# Side-chain substitutions in a nanobody against a YdhG-like protein

The target was a YdhG-like domain-containing protein from the Terrabacteria group.

Target sequence: MQSRAADVDAYLAEVPTERWPVLVALRDRCRAALPGYEEGMAHGMPSYARRGIVAVAWASQKRYVSLYVMEAEVVDGHREELAASGASVGKGCIRFAGPEKIDLALVDRLLRATATSATALC

Starting nanobody, numbered sequentially along the chain: QVQLQESGGGLVQAGGSLRLSCAASAAISSIRMMGWYRQAPGKERAAAAAAPTENLHLAADSVKGRFTISRDNAKNTVYLQMNSLKPEDTAVYYCAAFTRSSPTYSYWGQGTQVTVSS

Predicted complex (target, then binder):
């Protein structure tokens, strides 16, 4: 869902209450794994950018939580593990149908791989 | 193991106020978020308010402007100030918390009854 929220705090005030725990946790993991990135809003979503390039975004959608990892090679390298955890995986888009489907340790690995990839910011 | 203790529930007339408190045991250092949930008879448990940080306060639409959550990290305590109470606010109110390792609430209090009479 595209949001007009000015920042991530305002975005969190808009999301369904049942998603508060998982989205707060996801935000924490993004902040921790992406040092040197700026948190903000891009295309109506919480986003993490470095040198003006968005590398990661997430969103509360009607039926799922989305995690966007812009470098497709990072997603491809973890595709089987993501699918085994119950996520639906597309082109740089990872969809979690429920909070229990989000393996935060796996999310941490994706985010750190994004942060260390030489091509993540191209 | 975290233990959560609620206090402050009771009977109040419509339009009145109550203040709930929830204190966590000494093992709370891993607690990431604390909040208040409520369950009315015959209904599913629903979030009322949450405080991810001392500075970020979230409230469900049904209670916005009437309920105010606050969190004191030094005391491992969350408070719920409930004003302009309505009969539909009648419910068991539960304090809940989750840790950084899990995105679901792992710890719940036993609940405190709030009854709003007409």
């Amino acid at each position: 869902m595209q949001s007009r929220a000015a920042d991530v705090d305002a975005y969190l005030a808009e999301v369904p209450t049942e998603r508060w725990p998982v989205l707060v946790a996801l935000r924490d993991r993004c902040r921790a794994a992406l040092p040197g990135y700026e948190e903000g809003m891009a295309h109506g979503m919480p986003s993490y950018a470095r040198r003006g390039i968005v590398a990661v975004a997430w969103a509360s959608q009607k039926r799922y939580v989305s995690l966007y990892v812009m470098e497709a090679e990072v997603v491809d390298g973890h595709r089987e593990e993501l699918a085994a955890s119950g996520a639906s995986v597309g082109k740089g888009c990872i969809r979690f149908a429920g909070p229990e489907k989000i393996d935060l340790a796996l999310v941490d690995r994706l985010l750190r791989a994004t942060a260390t990839s030489a091509t993540a910011l191209c | 193991q975290v233990q959560l203790q609620e206090s402050g529930g009771g009977l109040v007339q419509a339009g009145g106020s109550l203040r709930l408190s929830c204190a966590a045991s000494a093992a709370i250092s891993s607690i990431r978020m604390m909040g208040w949930y409520r369950q009315a008879p015959g209904k599913e448990r629903a979030a009322a308010a949450a405080a991810p940080t001392e500075n970020l306060h979230l409230a469900a639409d049904s209670v916005k402007g009437r309920f105010t959550i606050s969190r004191d990290n030094a005391k491992n305590t969350v408070y719920l100030q409930m004003n302009s109470l309505k009969p539909e606010d009648t419910a068991v109110y539960y304090c809940a918390a989750f840790t950084r390792s899990s995105p679901t609430y792992s710890y719940w209090g036993q609940g405190t009854q709030v009854t709003v009479s007409s």

All structures and outcomes described here were computed, and none was measured experimentally.

## The CDR loops around target Trp20 and Pro21

Carrying Phe98Tyr, Ser101Arg and Tyr105Thr, the binder was predicted to be severely impaired relative to the parent sequence, at this point the starting nanobody. Its CDR3 residues Phe98 and Tyr105 had both rested on target Pro21, while Ser101 grazed target Arg29. The mutant could not be placed reliably, so its new contacts were unknown.

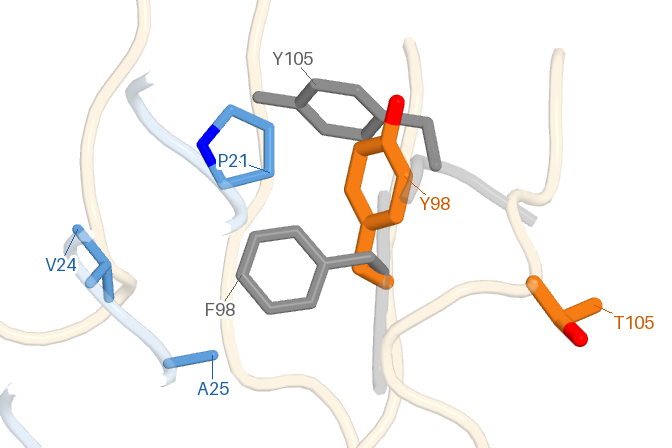
Phe98Tyr and Tyr105Thr overlaid on the parent's pose near target Pro21, with old side chains gray, new ones orange and target residues blue. Each close-up shows one of several predicted models, with close polar atoms joined by dashes; the discussion ignores those that don't recur across predictions.

The predicted interaction between the target and the Leu56Ile, Leu58Lys, Ser101Val mutant suffered badly. In the parent's CDR2, Leu56 lay against target Asp9, and Leu58 against target Leu12, Ala13 and Trp20. A charge probably suited that nonpolar patch poorly, but no dependable binding mode emerged to support this.

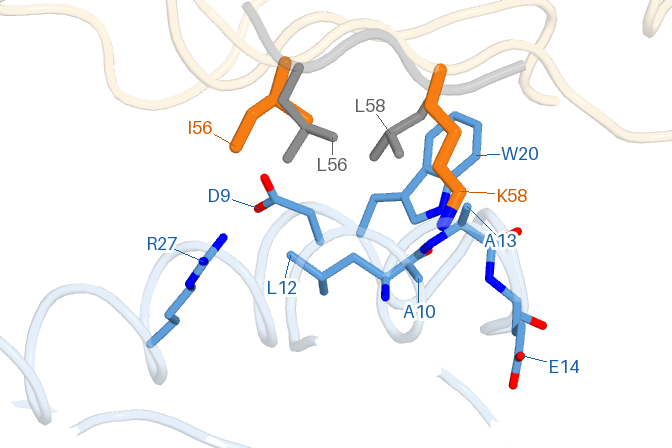
Leu58Lys and Leu56Ile overlaid on the parent's pose near target Asp9, Leu12 and Trp20.

The Arg32Tyr, Leu58Val, Pro103Tyr mutant was a far weaker predicted binder than the parent sequence. It gave up the salt bridge from CDR1 Arg32 to target Asp28, shortened Leu58, and put a bulky ring where Pro103 had met target Pro21, Val22 and Leu104. With its position uncertain, I could not separate these effects.

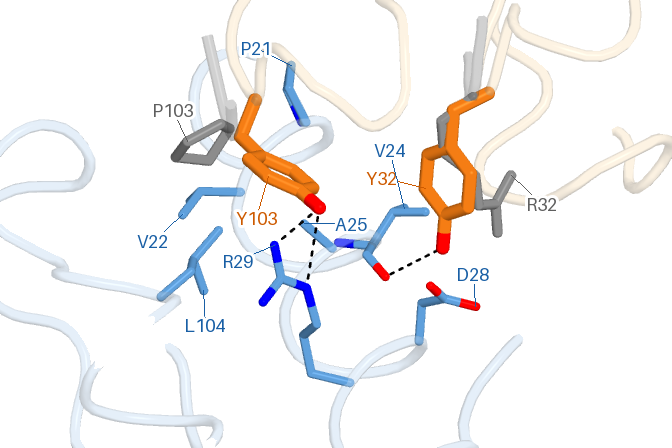
Pro103Tyr and Arg32Tyr with target Val22, Asp28 and Leu104.

What Leu56Val, Leu58Val and Phe98Arg did to predicted binding was weaken it greatly. Both CDR2 leucines lost reach, and a charged side chain replaced the ring against target Pro21. Either might have cost nonpolar contact, though the model settled on no clear complex.

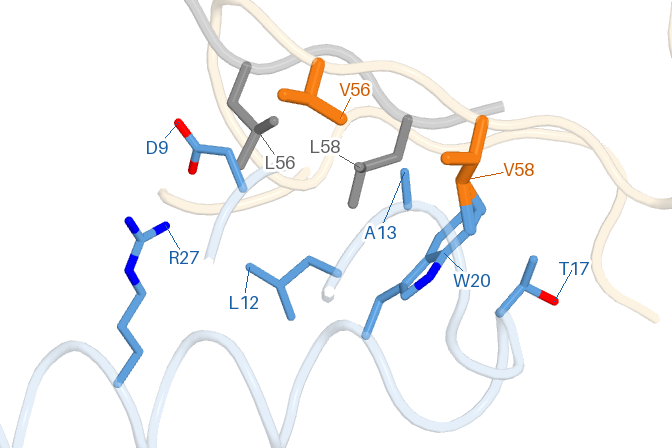
Leu58Val and Leu56Val with target Asp9, Leu12 and Trp20.

The modelled grip of the Ala50Met, Leu58Glu mutant loosened sharply. Both binder positions had touched target Trp20, so its ring may have been crowded by methionine or left beside a poorly solvated carboxylate. The mutant's placement was too doubtful to tell.

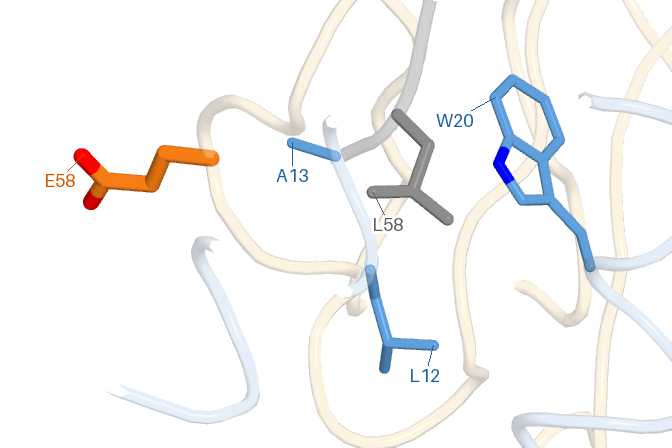
Leu58Glu overlaid on the parent's pose near target Leu12, Ala13 and Trp20.

With Arg32Trp, Leu58Val and Pro103Val, the binder was computed to be much worse than the parent sequence, and again lacked a credible binding mode. The salt bridge to target Asp28 could no longer form, and the side chain facing target Trp20 was shorter. No single substitution could be blamed.

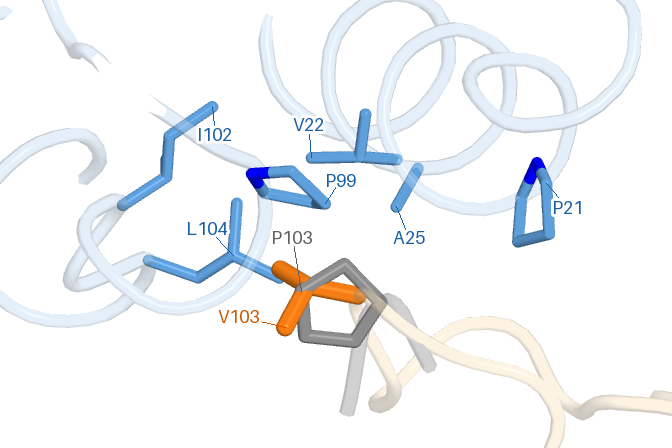
Pro103Val with target Pro21, Val22 and Leu104.

## CDR3 beside target Pro21 and Val22

The predicted interaction with the Thr104Trp mutant suffered heavily. Binder Thr104 had made no lasting contact with the target, and the mutant had no well-defined pose, so contacts did not explain the loss. The indole may have disturbed the shape of CDR3.

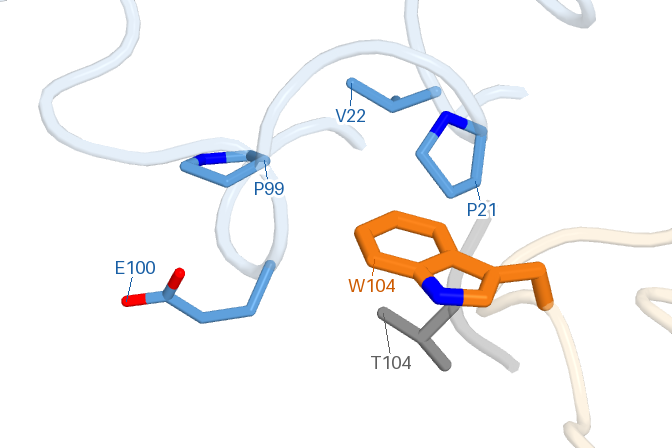
Thr104Trp with target Pro21, Val22, Pro99 and Glu100.

The Pro103Ser, Thr104Asp, Tyr105Pro mutant was expected to bind far more weakly than the parent sequence. It removed two rings that had leaned on target Pro21 and moved a proline along the loop, which could have reshaped the backbone. Where it sat on the target remained unresolved.

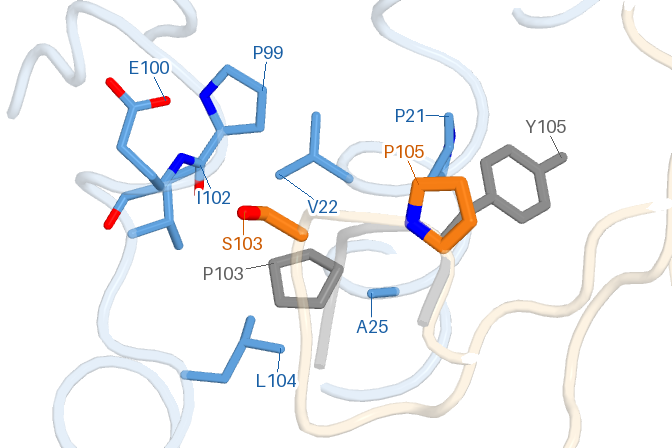
Pro103Ser and Tyr105Pro overlaid on the parent's pose near target Pro21, Val22 and Leu104.

The effect of Phe98Val on predicted binding was to strengthen it. Valine kept the contact with target Pro21, and binder Pro103 gained a main-chain hydrogen bond with target Val22. I inferred that the smaller nonpolar side chain let CDR3 settle more comfortably against the helix. This mutant became the parent sequence.

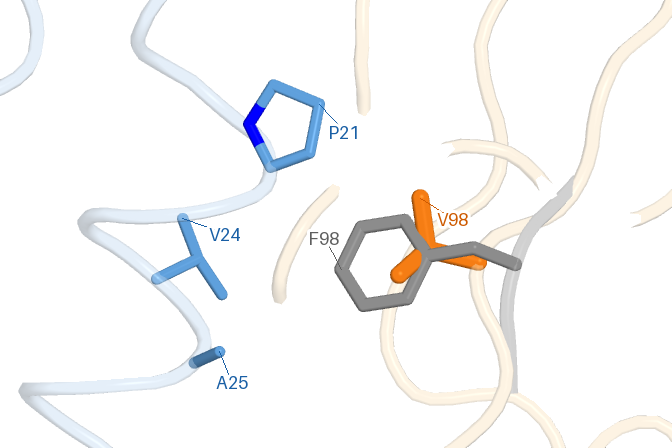
Phe98Val with target Pro21, Val24 and Ala25.

## CDR2 along target Asp9 to Trp20

The computed grip of the Leu56Ile mutant slackened greatly. Leucine had sat firmly against target Asp9, whereas isoleucine only brushed Asp9 and Arg27. Since the two are isomers, shape was the likely cause: branching next to the backbone seemed to fit this site poorly.

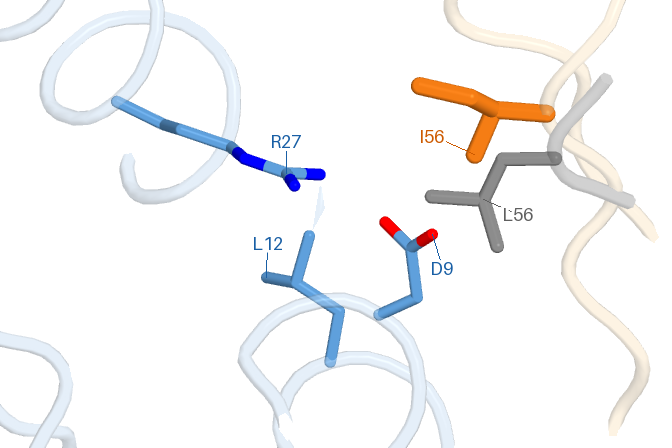
Leu56Ile with target Asp9, Leu12 and Arg27.

Carrying Leu58Phe, the binder was predicted to fall far below the parent sequence. The ring met the same target residues, Leu12, Ala13 and Trp20, but across the interface binder Arg100 lost its backbone hydrogen bond to target Arg29. The extra bulk may have tilted the nanobody, suggesting that hydrophobicity alone was insufficient here.

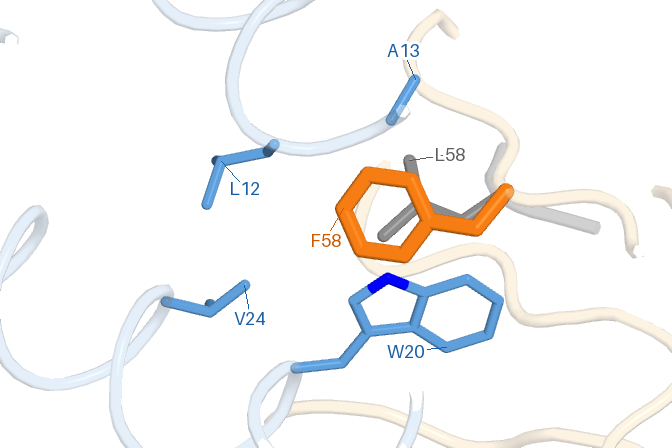
Leu58Phe with target Leu12, Ala13 and Trp20.

## The central helix and its flanks

The modelled interaction between the target and the Arg32Leu, Pro103Val mutant benefited. Binder Arg32 had paired with target Asp28 but also lay near the like charge of target Arg29. Leucine dropped both the attraction and the repulsion while covering target Val24, Ala25 and Asp28. Val103 lost the main-chain hydrogen bond, kept target Val22 and Leu104, and added Glu100. Neither substitution was tried alone, and both entered the parent sequence.

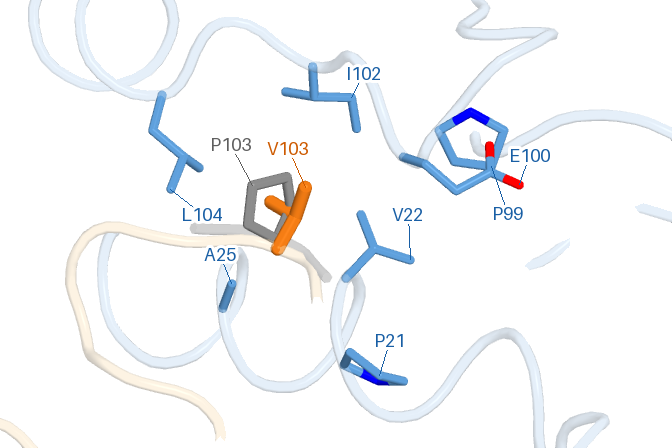
Pro103Val with target Val22, Glu100 and Leu104.

The Ala50Val, Leu56Val mutant was a weaker predicted binder than the parent sequence. The valines still reached target Trp20 and Asp9, respectively, and the main-chain bond to target Val22 returned. However, binder Ala47, Pro52 and Leu58 let go of target Thr17, Val24 and Leu12, respectively, as though the branched side chains had pushed this face out of register.

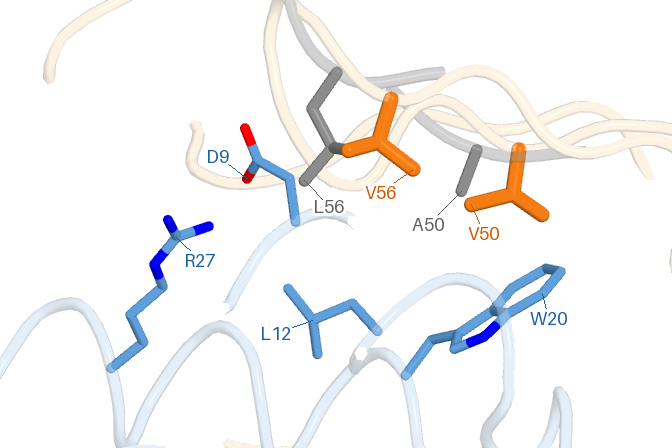
Leu56Val and Ala50Val with target Asp9, Leu12 and Trp20.

What Met33Trp and Val103Met did to computed binding was weaken it severely. In CDR1, tryptophan retained the methionine's contacts with target Trp20, Pro21 and Val24, but neighbouring Leu32 lost target Val24. Binder Met103 held none of the valine's contacts steadily. Both replacements may have been too large for their sites.

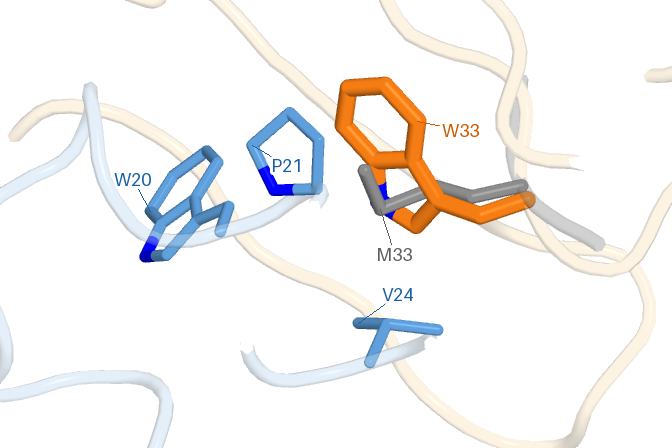
Met33Trp with target Trp20, Pro21 and Val24.

The predicted grip of the Met33Ala, Leu58Lys mutant loosened. Alanine left target Trp20 and Pro21 and scarcely reached Val24, while lysine kept only Trp20. Binder Leu56 slid from target Asp9 onto Leu12 and Ala13, and Pro52 from target Val24 onto Trp20. This rearrangement apparently did not repay the lost nonpolar contact.

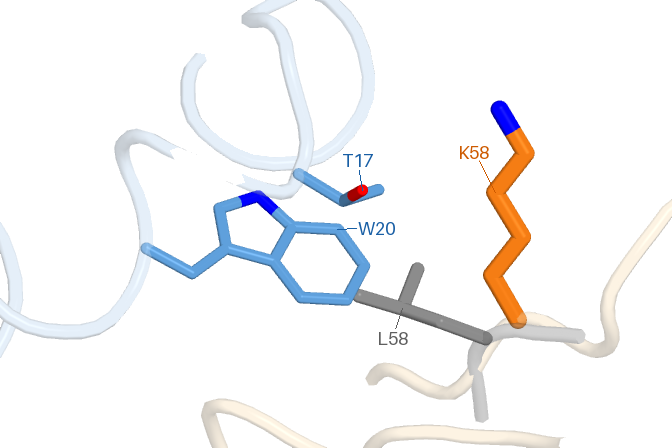
Leu58Lys with target Thr17 and Trp20, the parent overlaid on the mutant's pose.

## CDR3 around target Arg29 and Leu104, and the CDR2 face

Bearing Val98Leu, Arg100Tyr and Ser101Trp, the binder was predicted to improve on the parent sequence. Leu98 stayed on target Pro21. Tyr100 lay against target Asp28, giving up the arginine's salt bridge there and its backbone hydrogen bond to Arg29. Where serine had skimmed the surface, Trp101 spread across target Arg29, Leu104, Ala105 and Asp108, and binder Thr104 now reached target Glu100. The broad indole contact was a plausible source of the gain, though it was never isolated. All three were carried forward.

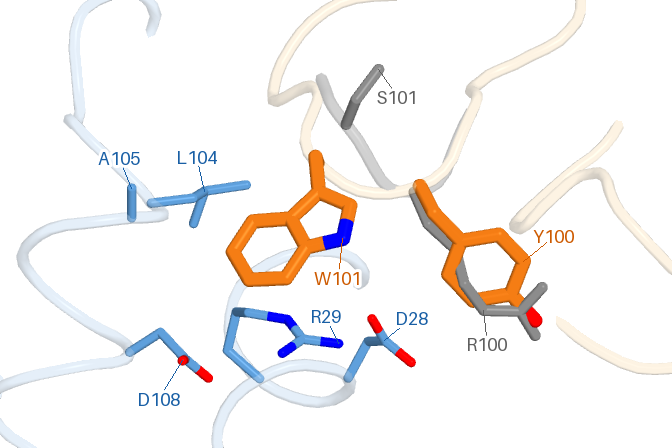
Ser101Trp and Arg100Tyr with target Asp28, Arg29, Leu104, Ala105 and Asp108.

The computed interaction with the Leu56Ile, Ala59Pro, Ser102Glu mutant suffered greatly. Ile56 still met target Asp9, and binder positions 59 and 102 remained marginal. Binder Val103 shifted toward target Pro99 and Ile102 and hydrogen-bonded to Val22, while both it and Thr104 lost target Glu100. These changes hardly explained so large a drop, although Leu56Ile had already been costly alone.

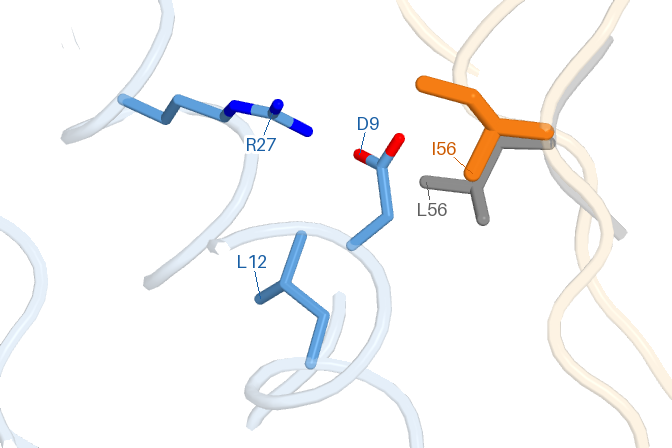
Leu56Ile with target Asp9, Leu12 and Arg27.

The Leu58Lys, Val103Thr mutant was expected to be a much weaker binder than the parent sequence. Lysine hydrogen-bonded to the backbone of target Ala13 and Val15, and threonine to that of target Val22 and Pro99. Yet the leucine's contact with target Leu12 was gone, framework Ala47 left target Thr17 and Trp20, and Leu32 left target Ala25. The new polar bonds probably could not offset the disturbed packing and the cost of shedding water.

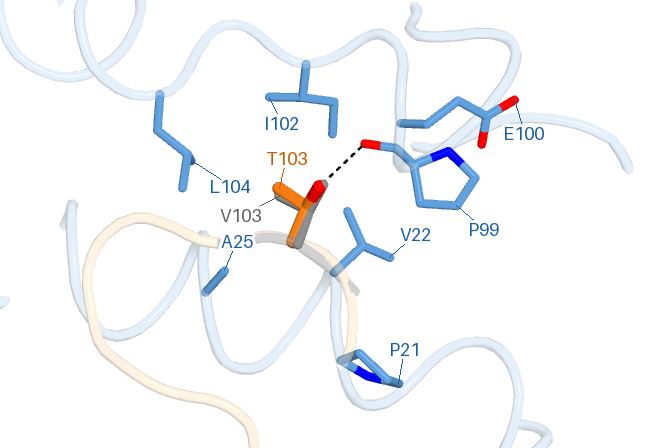
Val103Thr with target Val22, Pro99, Ile102 and Leu104.

## The interface as a whole

The best design carried Arg32Leu, Phe98Leu, Arg100Tyr, Ser101Trp and Pro103Val. It was predicted to bind far better than the starting nanobody, and its interface was modelled with confidence.

Final sequence: QVQLQESGGGLVQAGGSLRLSCAASAAISSILMMGWYRQAPGKERAAAAAAPTENLHLAADSVKGRFTISRDNAKNTVYLQMNSLKPEDTAVYYCAALTYWSVTYSYWGQGTQVTVSS

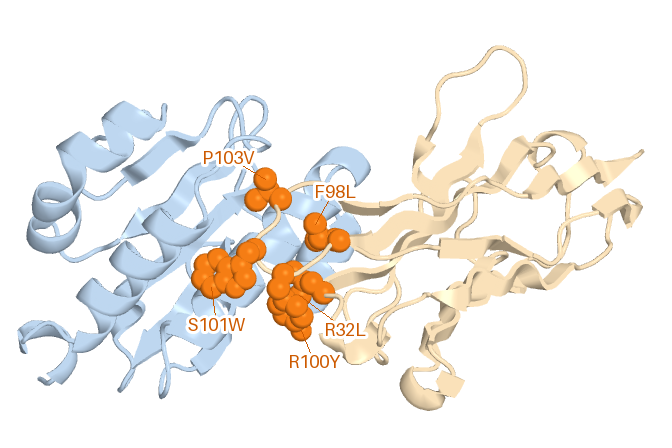
The whole final complex, with the target pale blue, the binder pale orange and side chains that differ from the start as orange spheres.

The predictions favored close nonpolar coverage of the target's helical surface around Trp20, Pro21 and Val24. On the binder, that meant Met33, Pro52 and Tyr105, small alanines at 47 and 50, and an aliphatic residue at 98, where valine did better than phenylalanine and leucine served in the best design. Leucines at binder positions 56 and 58 covered target Asp9, Leu12, Ala13 and Trp20. Every mutant that altered either fared worse, and Leu56Ile and Leu58Phe each did so alone.

Toward target Asp28, Arg29 and Leu104, the predictions favored binder Leu32, Tyr100, Trp101 and a compact Val103, although these arrived in groups. Salt bridges to target Asp28 appeared dispensable, and extra hydrogen bonds did not guarantee a gain. The changes to avoid were tryptophan at binder position 104, isoleucine at 56 and phenylalanine at 58. Combined substitutions also argued, less firmly, against a charge or a shorter side chain at 58, enlarging Ala50, resizing Met33, and a longer or polar residue at 103.